# Changing a minibinder against an aldolase domain protein

The target is a 2-deoxy-5-keto-D-gluconate 6-phosphate aldolase domain-containing protein from Hyphomicrobiales.

Target sequence: MNKTLDLITIGRSSVDLYGSQIGDKTDDMSAARLICRIYEIGIYPDWWKLEPMETDMAWQNACNEVAAHDPHCRGVVVLGLASDEETLGQRLRSAACHPLVKGFAVERTIFGDAARKWLSGQVSDEEAVAIMVGKYSNLCAVWDEARQGAGILDGEKQAK

Starting binder: VSSFTIVFVKKVKNKEEREEFVESVLLFVLPLFLLFGKDSVDVEIFNFDDDDDDDDDDDDSSTVMVSITVS

The predicted pose of the binder on its target:
């Protein structure tokens, strides 16, 4: 069966209208249980968009759940939910250690300040885009360094 | 009906190509913020490893996908 249509949760709400909000059972299995429930109702997304997790065990459990149910899933994307670039970098660094987490989806963190400045006439087109590209490139560097440190992109060592 | 999605995909061989591609897409996105409002334009940037074994000698190659949804 071709995976031509998938459930993609976009925005600050992640996977579920309910589960993550009732945090009295938020633990290293919370995301994995939600993923399992989505598969049980027959939804097989190409990409899972997941909120940043607090522990490597939570990431590992979630990734194991995806791999167990759907060998055709392209992977997991960590949502860039952070109020600042430093926090976002830490969250990306943690997620990047897990092979199935293939990238990140960012919008407001990477674009918000530059877009606001551009819309108010404070910066030119080129200046706004340079700010956005600079932030994107910094996050990519954080991501790439974390994946190399975990051995995921380590066909070669990073250039000396 | 005013909702639409535009997807840009490129296999990039290095960090320089990645930045150039994203720069070009973001220049395209700026007018959309003005025309539709920044809260109506969602931009998601994915980097992911290329599954394709037809890579050249570039070990750092990856795929960048930019999805732009206007609603």
């Amino acid at each position: 069966m071709n995976k031509t249509l998938d459930l993609i949760t976009i925005g600050r709400s992640s996977v579920d209208l309910y589960g993550s909000q009732i945090g009295d059972k938020t633990d290293d299995m919370s995301a994995a249980r939600l993923i399992c429930r989505i598969y049980e109702i027959g939804i097989y997304p190409d990409w899972w968009k997941l909120e940043p997790m607090e522990t490597d065990m939570a990431w590992q459990n979630a990734c194991n759940e995806v791999a167990a149910h759907d060998p055709h899933c392209r992977g997991v994307v960590v949502l860039g939910l952070a109020s600042d670039e430093e926090t976002l970098g830490q969250r990306l660094r943690s997620a990047a250690c897990h092979p199935l987490v293939k990238g990140f989806a960012v919008e407001r963190t990477i674009f918000g300040d530059a877009a606001r400045k551009w819309l108010s006439g404070q910066v030119s087109d080129e200046e706004a885009v340079a700010i956005m590209v600079g932030k994107y490139s910094n996050l990519c560097a954080v991501w790439d360094e974390a994946r190399q440190g975990a051995g995921i992109l380590d066909g070669e060592k990073q250039a000396k | 009906v005013s909702s639409f999605t535009i997807v840009f995909v490129k296999k990039v061989k290095n960090k320089e190509e990645r930045e150039e591609f994203v720069e070009s897409v973001l220049l395209f996105v700026l007018p959309l913020f003005l025309l539709f409002g920044k809260d109506s334009v969602d931009v998601e940037i994915f980097n992911f490893d290329d599954d394709d074994d037809d890579d050249d000698d570039d070990d750092d190659s990856s795929t960048v996908m930019v999805s732009i949804t206007v609603s």

All structures and outcomes here are model predictions, not experimental measurements.

## Step 1: L26T

Q: What does L26T, in the binder's first helix, do to the starting template?

A: Predicted affinity decreases. Leu26 packs against the target's Phe111, Val129 and Met132, whereas threonine no longer reaches Phe111. A short, polar side chain probably fills this hydrophobic patch poorly. The template stays.

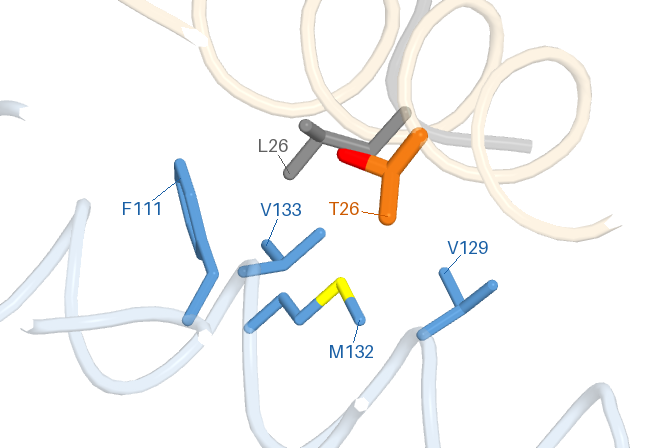
L26T, with the old side chain in gray, the new in orange, and target residues including Phe111, Val129 and Met132 in blue. Here and below, any dashes link polar atoms that lie close in one sampled model; the discussion ignores those that don't recur across predictions.

## Step 2: F28L + L30F

Q: How does F28L + L30F, in the same helix, fare?

A: Predicted affinity is about the same, so neither change is kept. Position 28 has no stable target contact either way. Phe30 covers the target's Trp118, Asp125, Ala128 and Val129, just as leucine does.

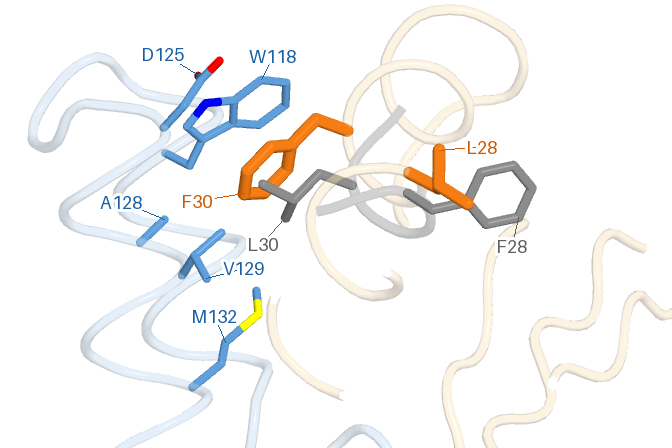
F28L + L30F with target Trp118, Asp125, Ala128 and Val129.

## Step 3: E19F

Q: What follows from E19F, earlier in that helix?

A: Predicted affinity holds steady. Glu19 touches the target's Val133 and hydrogen-bonds to Ser137; phenylalanine instead lies against Tyr136 and Ser137. The new packing may offset the lost bond. Glutamate stays.

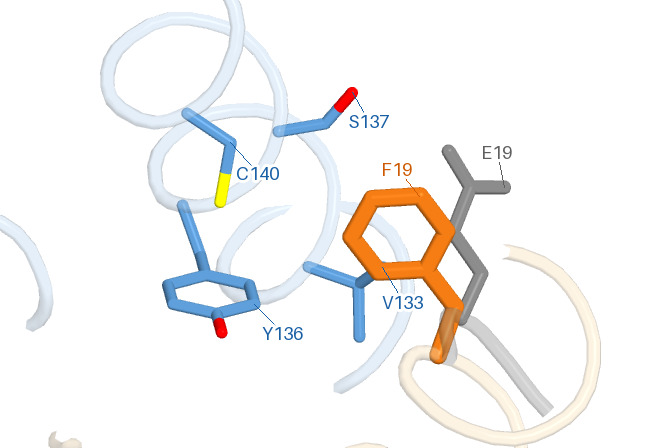
E19F with target Val133, Tyr136 and Ser137.

## Step 4: R18L + P31L

Q: What happens with the helix changes R18L + P31L?

A: Predicted affinity decreases, and the pair is dropped. In the template, Arg18 rests on the target's Tyr136 and Cys140 and forms a salt bridge with Asp144, while Pro31 grazes Trp118. The variant cannot be placed reliably, so no new contacts are available to explain the result.

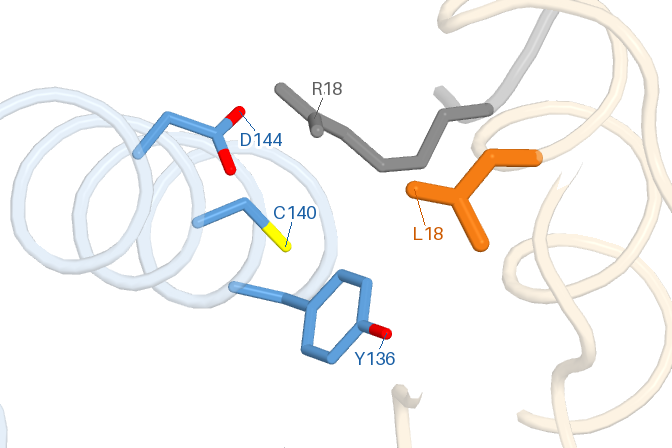
R18L with target Tyr136, Cys140 and Asp144.

## Step 5: N47H

Q: What is the effect of N47H, in the binder's second strand?

A: Predicted affinity increases. Asn47 hydrogen-bonds to the target's Tyr136. Histidine keeps that bond, packs against Phe104, Tyr136 and Cys140, and pairs its backbone with Phe104. A ring that can also hydrogen-bond seems to suit this largely aromatic site. Nearby, binder Asp49 gains a hydrogen bond to target Trp143. This becomes the template.

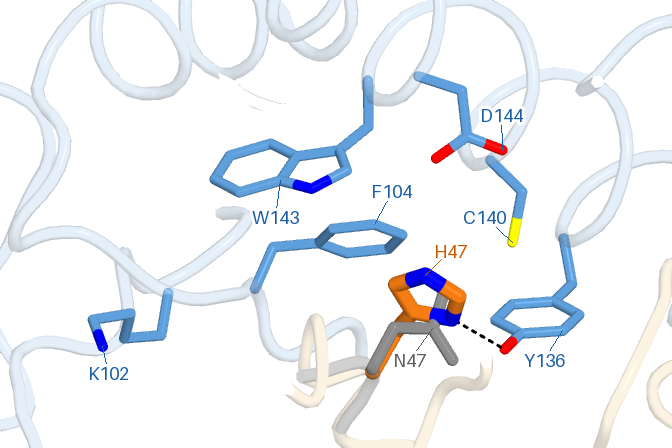
N47H with target Phe104, Tyr136, Cys140 and Trp143.

## Step 6: L30Q + F46Y + D60A

Q: How does L30Q + F46Y + D60A, spanning helix, strand and loop, compare?

A: Predicted affinity decreases, leaving the template in place. Gln30 hydrogen-bonds to the target's Asp125 but gives up leucine's packing on Trp118 and Val129. Tyr46 retains target Lys49 and Ala105, adding Val77 and hydrogen bonds to Lys49 and Tyr136. Ala60 loses a glancing contact with target Lys157. Lost hydrophobic packing at 30 is a plausible cause, though it is not isolated.

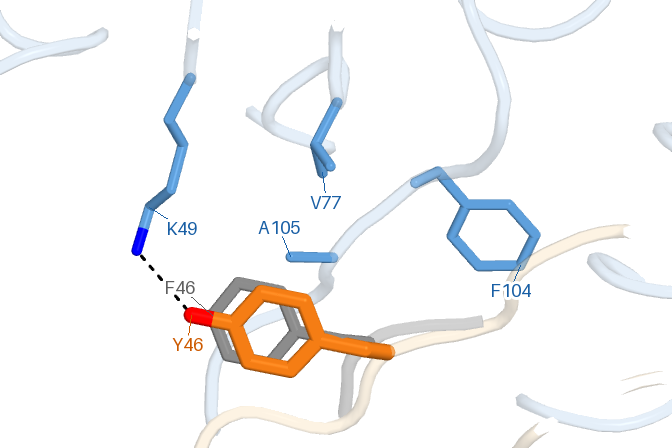
F46Y with target Lys49, Val77 and Ala105.

## Step 7: F33W + E44M + D60N

Q: What comes of F33W + E44M + D60N, again in helix, strand and loop?

A: Predicted affinity increases, and all three enter the template. Phe33 packs only on the target's Ala115, while the larger tryptophan also reaches Phe111, Trp118 and Met132. Met44 gives up glutamate's salt bridge to target Lys49 but removes a like charge beside Glu107, packing there and on Ala105. Asn60 remains peripheral. Both fuller packing and reduced repulsion may contribute.

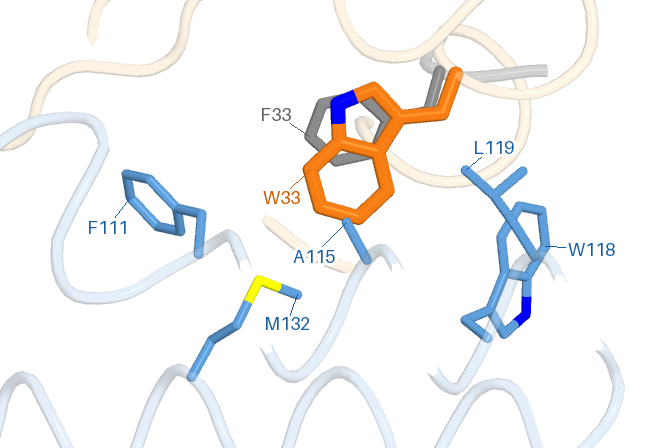
F33W with target Phe111, Ala115, Trp118 and Met132.

## Step 8: R18Y + H47Q

Q: Where does R18Y + H47Q leave the design?

A: Predicted affinity decreases. Tyr18 adds the target's Ser137 to arginine's contacts with Tyr136 and Cys140. Gln47 preserves histidine's hydrogen bonds but loses its packing on target Tyr136 and Cys140. This fits a role for the ring at 47, although either change could be responsible. Neither is kept.

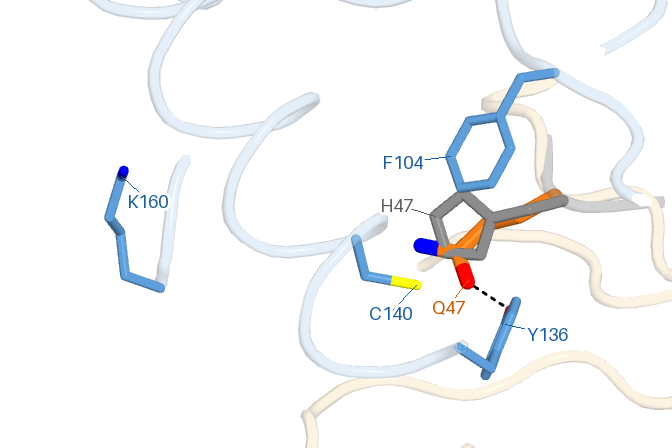
H47Q with target Phe104, Tyr136 and Cys140.

## Step 9: R18M + V43L + M44F

Q: What does R18M + V43L + M44F do?

A: Predicted affinity decreases, so the template stands. Met18 adds the target's Ser137, Leu43 touches Phe111 as valine does, and Phe44 keeps Glu107 but loses Ala105. Elsewhere, binder His47 parts from target Tyr136, and binder Trp33 from Phe111. These indirect losses may explain the drop.

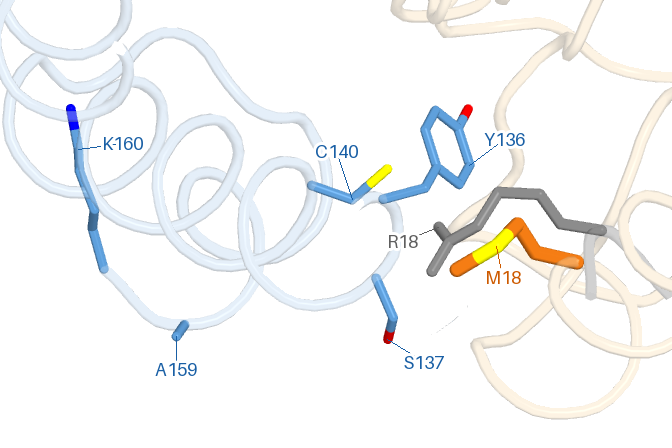
R18M with target Tyr136, Ser137 and Cys140.

## Step 10: V43E + D52Q

Q: How does V43E + D52Q, in strand and loop, turn out?

A: Predicted affinity is essentially unchanged. Glu43 still packs on the target's Phe111, presumably through its methylene groups, and position 52 has no lasting contact before or after. Binder Asp51 loses a salt bridge to target Lys102 without evident net cost. The pair is set aside.

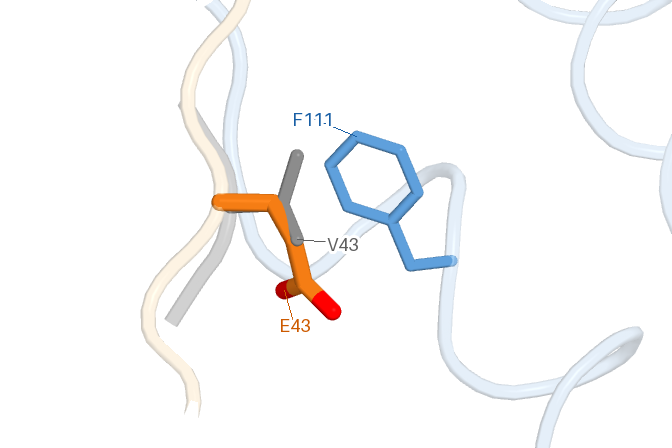
V43E with target Phe111.

## Step 11: D49P

Q: What results from D49P, in the binder's second strand?

A: Predicted affinity decreases. Asp49 pairs its backbone with the target's Lys102, hydrogen-bonds to Trp143 and forms a salt bridge with Arg147, despite the like charge of nearby Asp144. Proline merely packs on Lys102 and Asp154. Lacking both a backbone NH and a carboxylate, it probably cannot sustain this network. Aspartate stays.

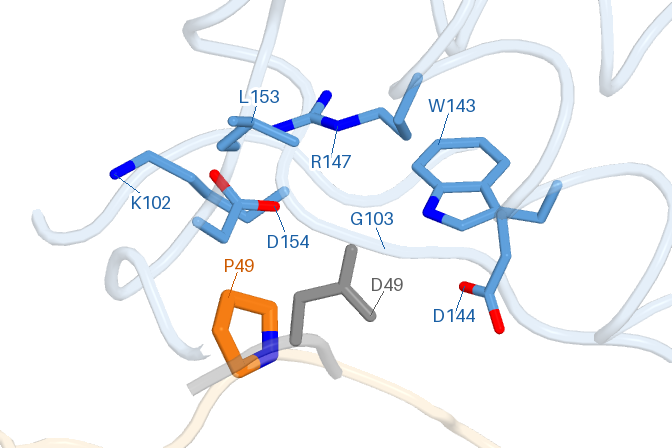
D49P with target Lys102, Trp143, Arg147 and Asp154.

## Step 12: L26F

Q: What happens when the helix carries L26F?

A: Predicted affinity increases. Phenylalanine keeps leucine's contacts with the target's Phe111, Val129 and Met132 and extends to Val133, which binder Val22 now touches too. Taken with the threonine result, this suggests that the patch rewards nonpolar bulk. Phe26 joins the template.

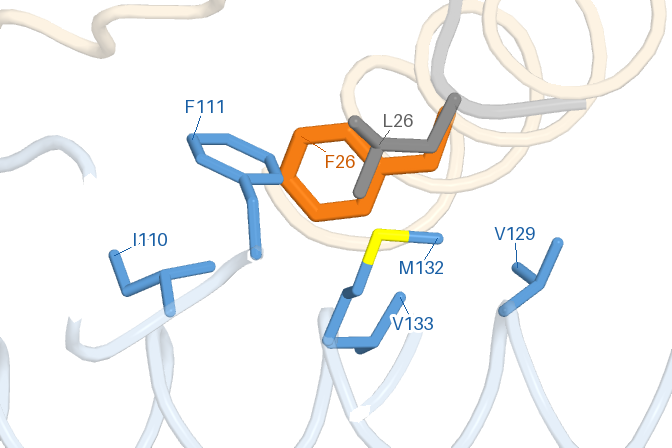
L26F with target Phe111, Val129, Met132 and Val133.

## Step 13: R18L + V43S

Q: How does R18L + V43S compare with the template?

A: Predicted affinity decreases, and both are discarded. Leu18 still meets the target's Tyr136 and Cys140, and Ser43 still meets Phe111. Binder Ile45 shifts from target Val106 to Ile110, but the contacts offer no clear explanation.

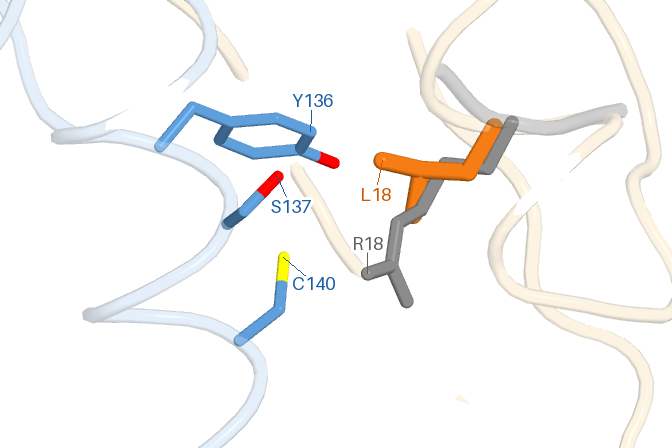
R18L with target Tyr136, Ser137 and Cys140.

## Step 14: E23T + M44V + D51Y

Q: What is the outcome of E23T + M44V + D51Y?

A: Predicted affinity stays about level, and none is adopted. In the helix, Thr23 maintains contact with the target's Val129. In the strand, Val44 touches target Glu107 in place of Ala105. In the loop, Tyr51 trades a salt bridge with target Arg147 for light contact with Ile152, Leu153 and Asp154. These positions seem tolerant, unless their effects cancel.

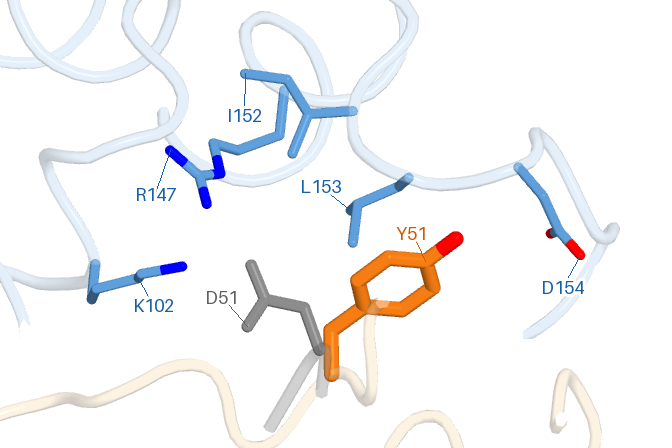
D51Y with target Arg147, Ile152, Leu153 and Asp154.

## Step 15: F26Y + F48M

Q: What follows from F26Y + F48M, in helix and strand?

A: Predicted affinity decreases. Tyr26 keeps the target's Phe111, Val129 and Met132 but loses Val133, while Met48 matches phenylalanine's contacts with Trp47 and Val77. A hydroxyl may sit poorly in the nonpolar patch around 26, though the changes are not separated. The template is retained.

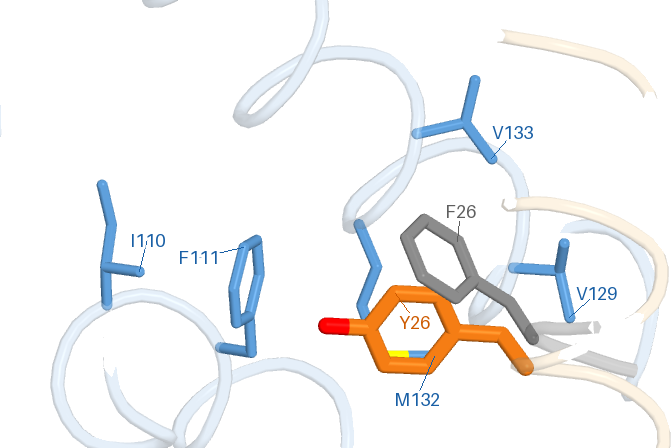
F26Y with target Phe111, Val129, Met132 and Val133.

## Step 16: N60S

Q: What does the loop change N60S do?

A: Predicted affinity barely moves. Asn60 rests against the target's Lys157, whereas serine finds no consistent partner, suggesting that this contact matters little. Asparagine stays.

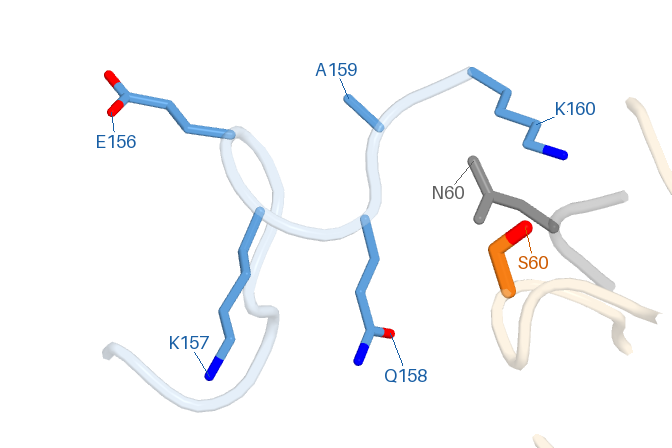
N60S with target Lys157, Gln158 and Lys160.

## Step 17: R18F + F46Q + H47Y

Q: How does R18F + F46Q + H47Y fare?

A: Predicted affinity decreases, so the template remains. Phe18 adds the target's Ser137, and Gln46 loses packing on Lys49 while gaining a backbone hydrogen bond to Tyr136. Tyr47 extends to target Trp143 and Asp144, hydrogen-bonding to Asp144 instead of Tyr136. Binder Glu19 and Val22 both lose target Val133. Broader contact at 47 may come at the helix's expense, but no single change can be blamed.

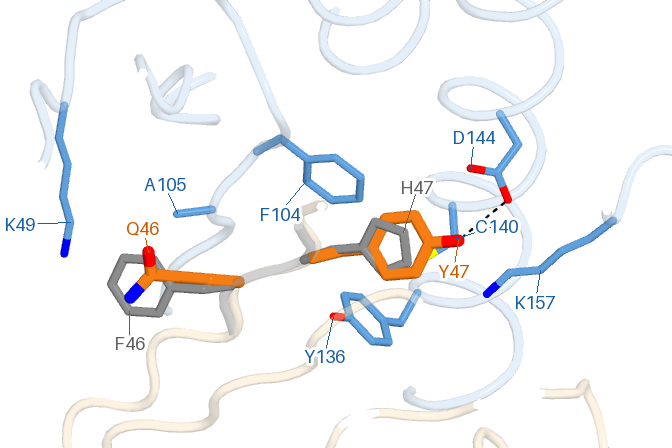
F46Q + H47Y with target Lys49, Phe104, Tyr136 and Asp144.

## Step 18: F48I + T69I

Q: What comes of F48I + T69I, in the second and third strands?

A: Predicted affinity increases, and both are kept. Ile48 retains phenylalanine's packing on the target's Trp47 and Val77 and adds Lys102. Position 69 has no stable target contact in either form. Isoleucine suits strands, so better packing or a steadier binder sheet could be at work.

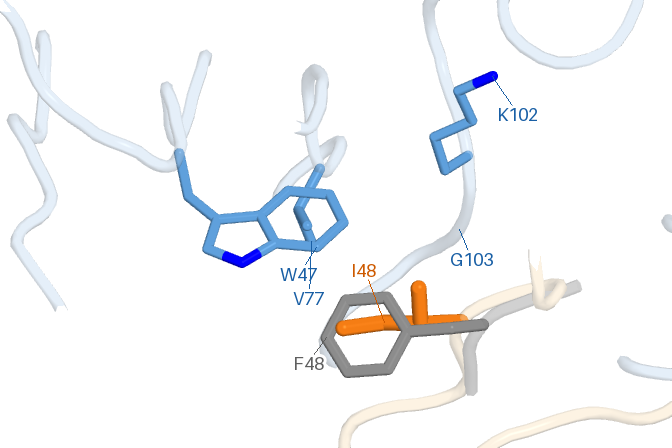
F48I with target Trp47, Val77 and Lys102.

## The resulting design

The best design carries L26F + F33W + E44M + N47H + F48I + D60N + T69I. Its predicted affinity is far higher than the starting binder's, and its interface is modelled with confidence.

Final binder: VSSFTIVFVKKVKNKEEREEFVESVFLFVLPLWLLFGKDSVDVMIFHIDDDDDDDDDDDNSSTVMVSIIVS

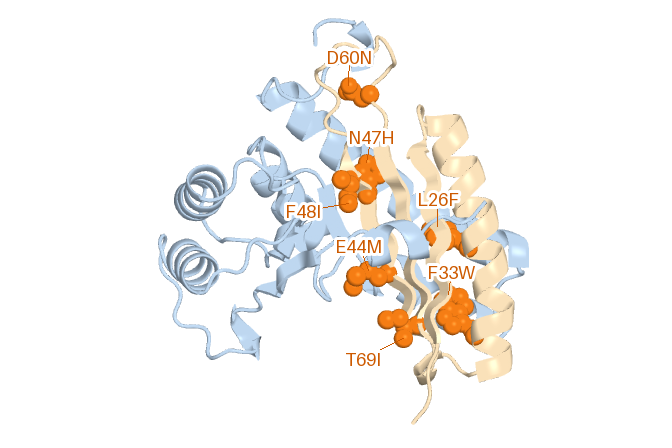
The final complex, with the target in pale blue, the binder in pale orange, and side chains that differ from the start as orange spheres.

## What this target wants

Along the binder's first helix, the predictions favor large hydrophobic side chains. Phenylalanine at 26 covers the target's Phe111, Val129, Met132 and Val133. Leucine at 30, where phenylalanine also appears acceptable, meets target Trp118. Tryptophan at 33, introduced alongside other changes, spans target Phe111, Ala115 and Trp118.

In the binder's second strand, they favor backbone pairing from positions 45, 47 and 49 to the target's Val106, Phe104 and Lys102. Histidine at 47 supplies both ring packing and a hydrogen bond to target Tyr136, and aspartate at 49 engages Trp143 and Arg147. Nonpolar residues at 44, 45, 46 and 48 complete the surface.

The predictions argue against threonine at 26 and proline at 49. Polar replacements at 26, 30 and 46, glutamine or tyrosine at 47, and loss of the binder's Arg18 also warrant caution: every combination containing them lowers predicted affinity, although individual blame is uncertain. Binder positions 19, 23, 28, 51, 52 and 60 appear more forgiving.